Client: The target is a peptidoglycan-binding protein from Inconstantimicrobium porci.

Target sequence: MPYTKAYTESRFDPVKIANDYLNGDSKKIKQLQYILQALGYSFDKIDGICGPKTTKYIGELQKELGLNVDYKFGPHTIEKALALIKENW

Starting nanobody: QVQLVESGGGLVQAGGSLRLSCGASGTKYRFVVRGWYRQASGKQRELVASIKSYGKTDYADSVKGRFTISRDNAKNTVYLQMNSLKPEDTAVYYCKATSYIGEDRYDYWGQGTQVTVSS

The two are predicted to dock like this:
């Protein structure tokens, strides 16, 4: 049976999007989790795993920053998050 | 030795208003999130409203449009303005604050203040 691109693309998976963007890099994911924590997005443990909770927080933060909610925690999102932390320090 | 002290509870008629206050003392730590929870008799404690360190607020669906969380950083105090009160809002209201020291999370709770809404 031939594999079709449409079959795999019919599934929207924010957790996979966020993880793929970060390359599963535990150290970078921990840094992102600390940024979220400083803004009041609470974690029970900083574990370096971009699971459903971390992914949800990325989307919520992007919405609050006025960004497209694409779940890609890149340099632009980081810059705005750090600015927001600084403004409320 | 962080202490959170709630005030402003009491008895009020349905349709009335109350303003709860929660002062924090004994802390040199910054709170990353503060909030109000309530527990009605025989029920689980539930989130009512929260405010993040940068000012973002969140509300339980049952109180949206009627309750407003706010803060005064100079007084290290958070408030819950409760309007259009209903008998269903009767509960003990608790303030909560969260801080982090390194990776360790610390949750602080007040003693609670009773709110009773008569029909």
């Amino acid at each position: 049976m031939p594999y079709t691109k449409a079959y795999t693309e019919s599934r929207f998976d924010p957790v996979k999007i966020a993880n793929d963007y970060l390359n599963g890099d535990s150290k970078k994911i921990k840094q992102l989790q600390y940024i979220l924590q400083a803004l009041g997005y609470s974690f029970d443990k900083i574990d370096g795993i971009c699971g459903p909770k971390t992914t949800k927080y990325i989307g919520e933060l992007q919405k609050e920053l006025g960004l497209n909610v694409d779940y890609k925690f890149g340099p632009h999102t980081i810059e705005k998050a750090l600015a927001l932390i600084k403004e409320n320090w | 030795q962080v202490q959170l002290v709630e005030s402003g509870g009491g008895l009020v008629q349905a349709g009335g208003s109350l303003r709860l206050s929660c002062g924090a003392s004994g802390t040199k730590y910054r709170f990353v999130v503060r909030g109000w929870y309530r527990q009605a008799s025989g029920k689980q404690r539930e989130l009512v409203a929260s405010i993040k360190s940068y000012g973002k607020t969140d509300y339980a669906d049952s109180v949206k449009g009627r309750f407003t969380i706010s803060r005064d950083n100079a007084k290290n105090t958070v408030y819950l303005q409760m309007n259009s009160l209903k008998p269903e809002d009767t509960a003990v209201y608790y303030c909560k604050a969260t801080s982090y020291i390194g990776e360790d999370r610390y949750d602080y709770w007040g003693q609670g203040t009773q709110v009773t809404v008569s029909s």

Consultant: All the structures and outcomes here are model predictions, untested by experiment.

Client: What does Tyr100Lys do in the nanobody's CDR3, numbering straight along the chain?

Consultant: Predicted affinity is lower. An aromatic ring gives way to a flexible, positive side chain, but neither design has a reliable pose, so contacts cannot explain the loss. The starting sequence remains our template, the best design so far.

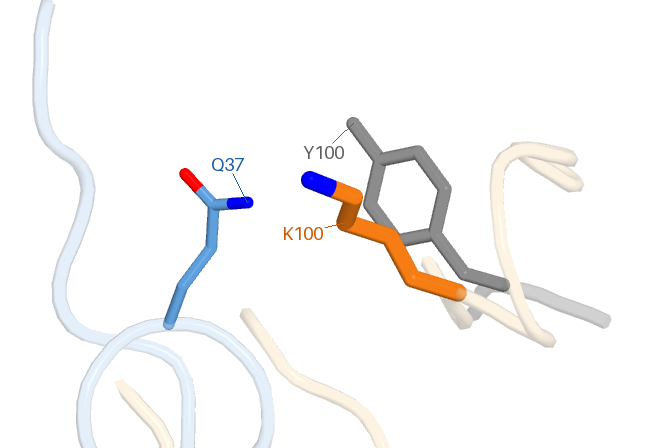
Tyr100Lys near target Gln37, with the old binder overlaid on the new pose; old side chains are gray, new ones orange and target residues blue. Only one of the repeated predictions is pictured each time, with dashes for its possible hydrogen bonds; the description keeps to bonds found in a majority of the models.

Client: What about Val33Ala in CDR1 together with Thr98Asn in CDR3?

Consultant: The pair lowers predicted affinity. Both edits remove a beta-branched side chain, but the pose is still uncertain and their effects cannot be separated.

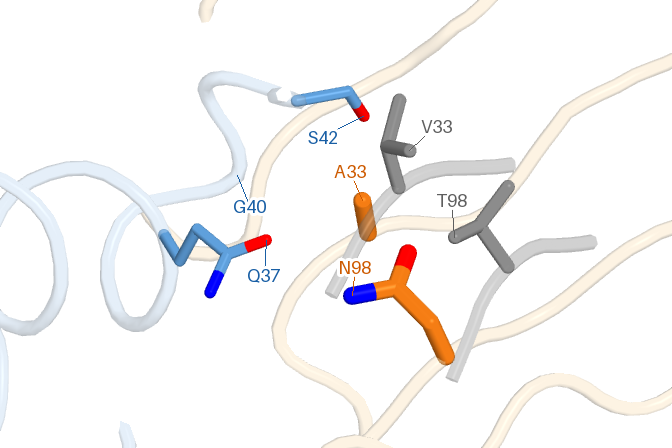
Val33Ala and Thr98Asn, with target Gln37, Gly40 and Ser42.

Client: And Lys52Arg with Ser53Trp, in CDR2?

Consultant: This candidate also has lower predicted affinity. It keeps the positive charge and adds a large ring next door, without settling into a pose that could tell us why it loses.

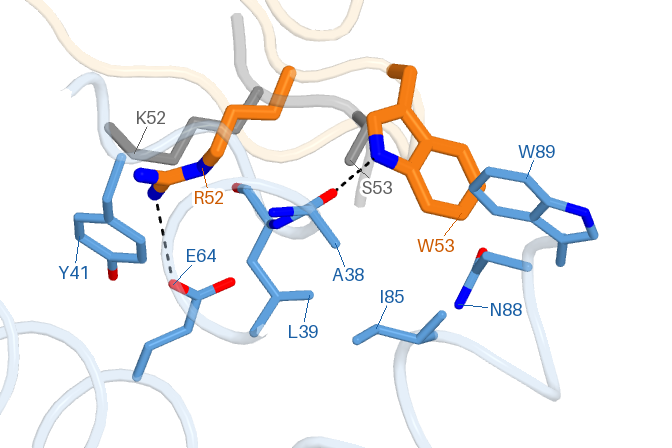
Lys52Arg and Ser53Trp, with target residues including Leu39, Tyr41, Glu64 and Trp89.

Client: How does Val32Leu fare in CDR1?

Consultant: Predicted affinity drops. Leucine is longer and branches farther from the backbone, but there are no dependable contacts to interpret. The template is unchanged.

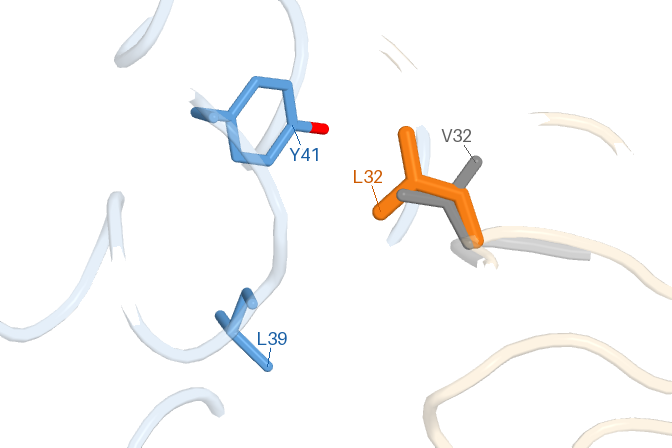
Val32Leu near target Leu39 and Tyr41, with the old binder overlaid on the new pose.

Client: What happens with Tyr54Trp in CDR2?

Consultant: Predicted affinity is higher, and a credible pose appears where there was none. Trp54 lies against the target's Leu39, Tyr41, Glu64, Leu84 and Asn88, and hydrogen-bonds to the Leu39 backbone. Its broader ring probably covers this partly hydrophobic patch better than tyrosine, while the indole NH offers a donor for a backbone carbonyl. This candidate becomes the template.

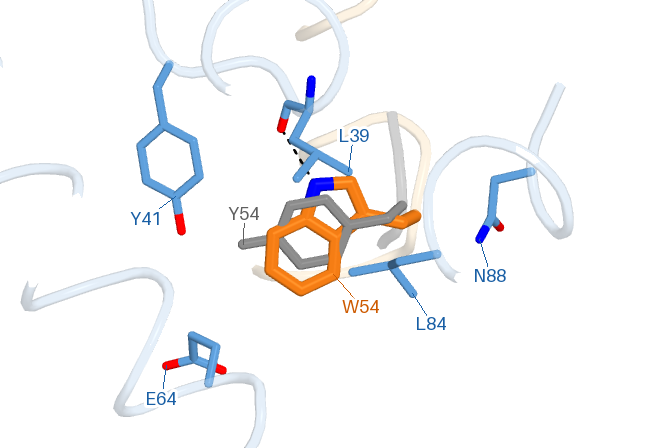
Tyr54Trp among target Leu39, Tyr41, Glu64, Leu84 and Asn88.

Client: What does Ser53Asn do beside it?

Consultant: Predicted affinity is about the same. Ser53 grazes the target's Ala38 and Asn88; asparagine also brushes Leu39 and Trp89, and the binder's Val32 gains contact with Trp89. These additions apparently count for little, and the template keeps serine.

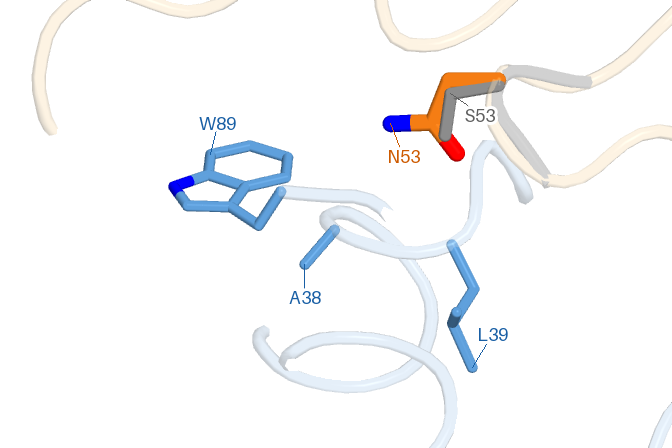
Ser53Asn with target Ala38, Leu39 and Trp89.

Client: And Tyr100Arg?

Consultant: Predicted affinity is far lower. Tyr100 rests against the target's Gln37, whereas with arginine the complex has no reliable pose. Since lysine also lost ground, a long, positive side chain seems ill suited here.

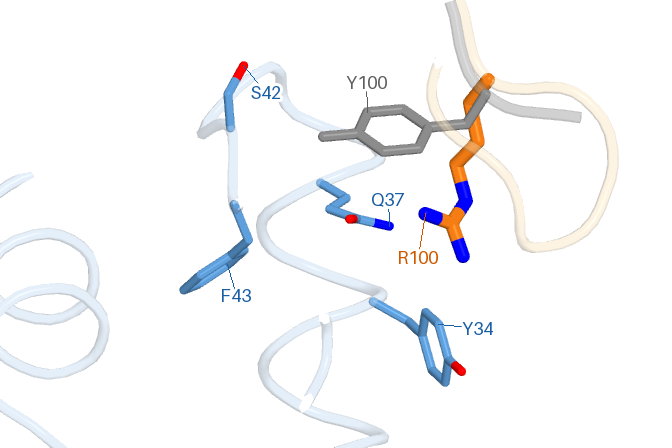
Tyr100Arg overlaid on the earlier pose, with target Tyr34, Gln37, Ser42 and Phe43.

Client: How about Val32Pro with Tyr100Asn?

Consultant: Together they give much lower predicted affinity. In the template, Val32 sits against the target's Ala38 and Gly40, and Tyr100 against Gln37; the candidate's pose is uncertain. Proline restricts the backbone and could distort CDR1, but either edit might be responsible.

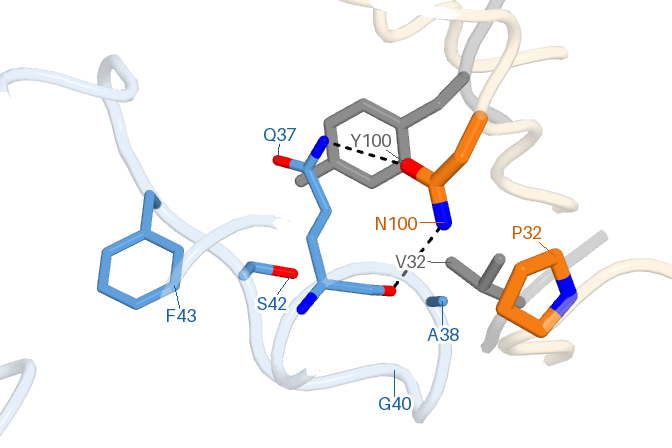
Val32Pro and Tyr100Asn, with target Gln37, Ala38, Gly40, Ser42 and Phe43.

Client: What does Val32Ile do?

Consultant: It lowers predicted affinity. Isoleucine keeps valine's contact with the target's Gly40 but loses Ala38. Those small residues let the binder come close to the target's backbone, where even one extra carbon may spoil the fit. Valine stays.

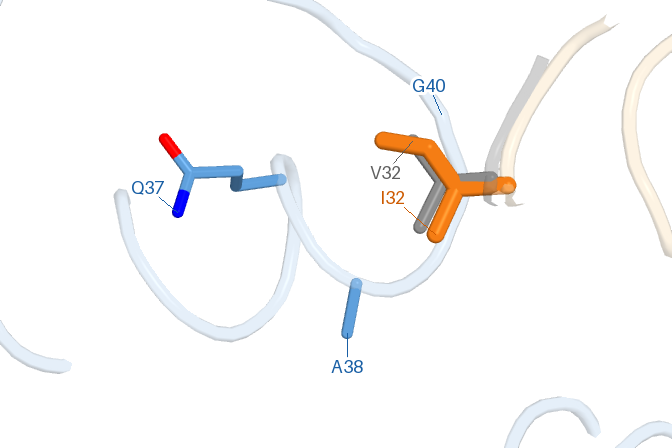
Val32Ile with target Gln37, Ala38 and Gly40.

Client: And Tyr100Ser?

Consultant: Here predicted affinity is higher. Serine gives up the ring's packing against the target's Gln37 and only skims Gln37 and Ala38. Meanwhile, the binder's Val33 gains contact with Gly40, and its Arg105 with Gln37. Removing bulk plausibly lets these other residues settle onto the target. Ser100 joins Trp54 in the template.

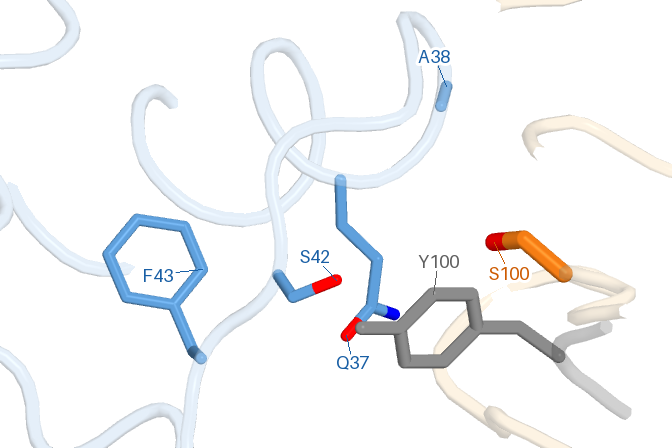
Tyr100Ser with target Gln37, Ala38, Ser42 and Phe43.

Client: What comes of Arg30Lys in CDR1?

Consultant: There is no real change in predicted affinity. Both residues lie along the target's Trp89 and hydrogen-bond to the backbone of Asn88, so either long, positive side chain seems to serve. The template retains arginine.

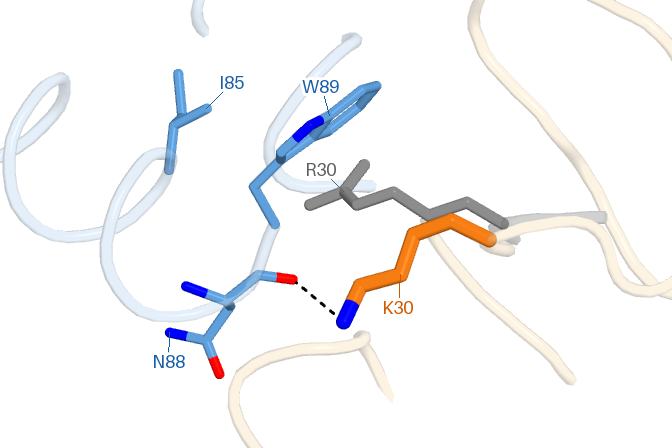
Arg30Lys with target Ile85, Asn88 and Trp89.

Client: What about Ser53Asn combined with Gly102Asp in CDR3?

Consultant: The combination raises predicted affinity. Position 53 only grazes the target's Asn88 before and after, and position 102 has no lasting target contact either way, so the contacts leave the gain unexplained. Ser53Asn was neutral on an earlier template, but Gly102Asp is never tried alone, so neither can take the credit. Both are carried forward.

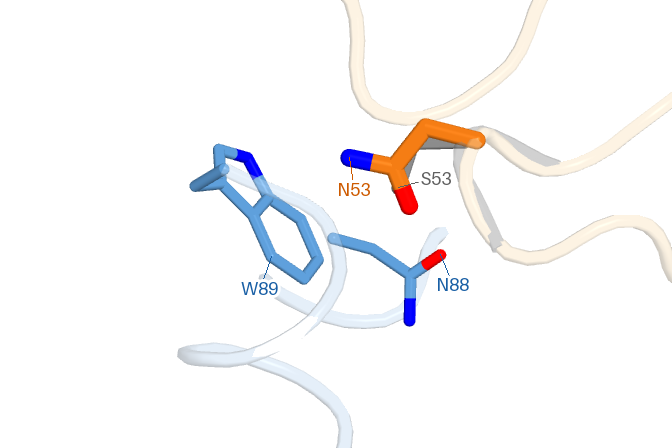
Ser53Asn with target Asn88 and Trp89.

Client: Does Asp104Gln in CDR3 make a difference?

Consultant: Predicted affinity holds about level. Either side chain makes only glancing contact with the target's Gln37, suggesting that the negative charge matters little here. Asp104 stays.

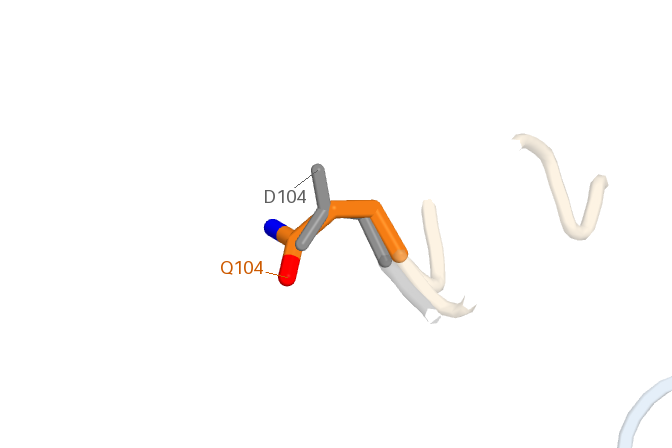
Asp104Gln, with no target residue close enough to draw.

Client: And Tyr29Ser in CDR1?

Consultant: It leaves predicted affinity essentially unchanged. Neither residue touches the target consistently, which probably explains why the ring is dispensable. The template keeps tyrosine.

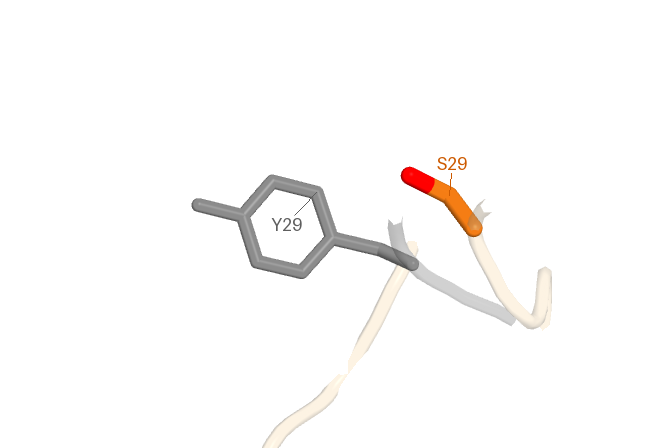
Tyr29Ser, with no target residue near enough to show.

Client: How does Val32Leu fare on the current template?

Consultant: Predicted affinity is lower. Valine contacts the target's Ala38 and Gly40, while leucine meets Gly40 and Tyr41 in a different pose. Like isoleucine, it loses Ala38, which supports the idea of a close fit with little spare room.

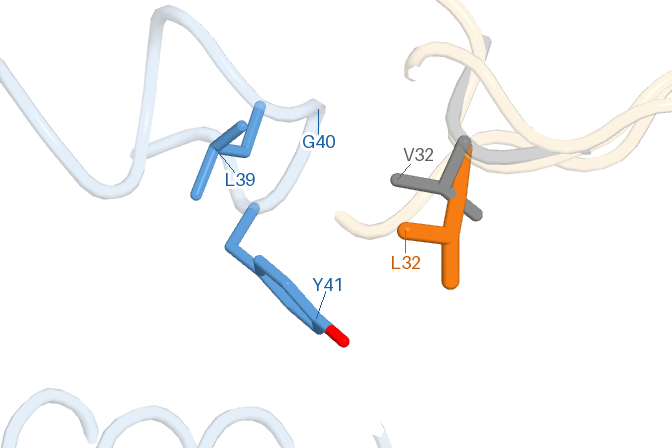
Val32Leu near target Leu39, Gly40 and Tyr41, with the old binder overlaid on the new pose.

Client: What does Lys56Asp do in CDR2?

Consultant: Predicted affinity falls sharply. Lys56 lies against the target's Glu64; aspartate instead forms a salt bridge with the target's Lys63, in an altered pose. Putting a negative charge beside Glu64 probably disfavors the original arrangement, and the new bridge does not make up for it.

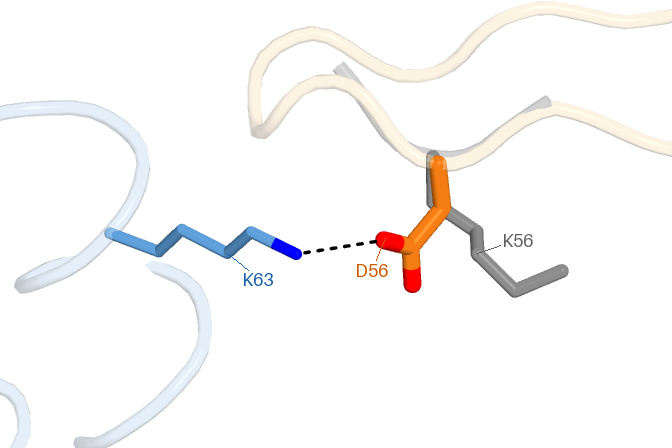
Lys56Asp with target Lys63, and the old binder overlaid on the new pose.

Client: And Val33Asp?

Consultant: This candidate's predicted affinity is far lower. Val33 presses against the target's Gly40, but aspartate finds no steady partner and the pose changes. Burying a charge against glycine, which has no side chain to compensate it, is likely to be costly.

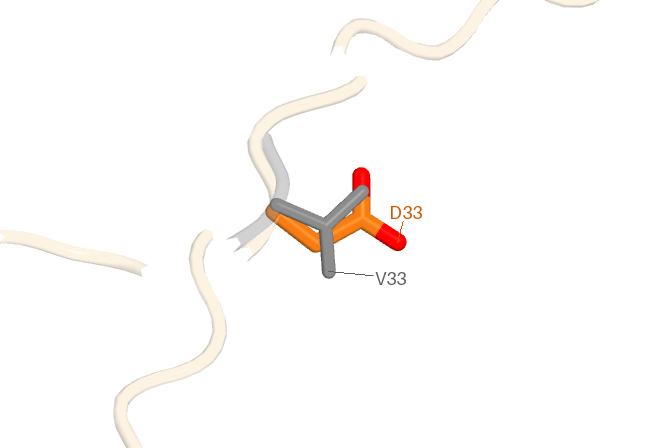
Val33Asp, with the old binder overlaid on the new pose and no target residue close enough to draw.

Client: What about Val32Leu together with Lys52Ile?

Consultant: Predicted affinity comes out lower. The pose shifts, and Leu32 again trades the target's Ala38 for Tyr41 while keeping Gly40. Lys52 lies across Gly40 and Tyr41, whereas Ile52 only brushes Glu64. Val32Leu is unfavorable by itself, so the effect of replacing lysine remains unclear. Neither edit is kept.

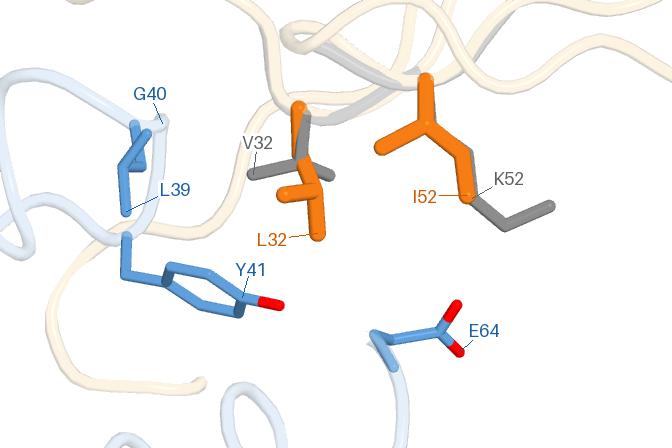
Val32Leu and Lys52Ile near target Leu39, Gly40, Tyr41 and Glu64, with the old binder overlaid on the new pose.

Client: Which design is best overall?

Consultant: The template carrying Ser53Asn, Tyr54Trp, Tyr100Ser and Gly102Asp. Its predicted affinity is far higher than the starting nanobody's, though confidence in the modelled interface is only moderate.

Final sequence: QVQLVESGGGLVQAGGSLRLSCGASGTKYRFVVRGWYRQASGKQRELVASIKNWGKTDYADSVKGRFTISRDNAKNTVYLQMNSLKPEDTAVYYCKATSSIDEDRYDYWGQGTQVTVSS

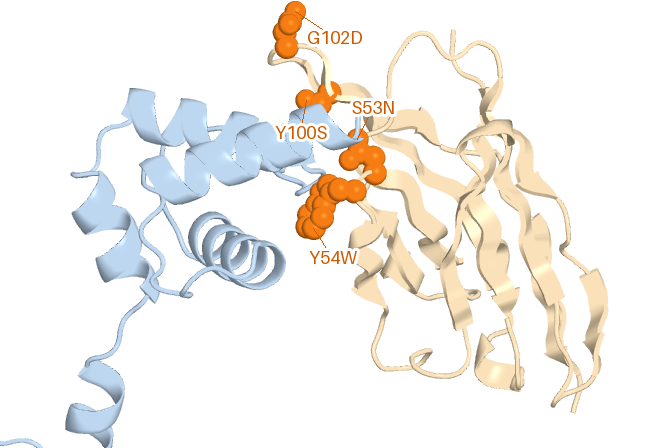
The whole final complex, with the target pale blue, the binder pale orange and side chains that differ from the start as orange spheres.

Client: So what does this target want from a binder?

Consultant: The predictions favor tryptophan at binder position 54, covering the target's Leu39, Tyr41, Glu64, Leu84 and Asn88 and hydrogen-bonding to the Leu39 backbone. They favor compact valines at 32 and 33, against the helix end at Ala38 and the loop at Gly40, and lysine at 56 beside Glu64. A small serine at 100 seems to leave room for the binder's Arg105, which contacts Gln37 and hydrogen-bonds to the Phe43 backbone.

The binder's Lys52 against Gly40 and Tyr41, Glu103 against Tyr34, and Arg30 against Trp89 complete the interface, with lysine an acceptable substitute at 30. Asn53 and Asp102 are favored as a pair, while positions 29 and 104 tolerate the edits tried. The predictions argue against larger side chains at 32, negative charge at 33 or 56, and long, positive side chains at 100.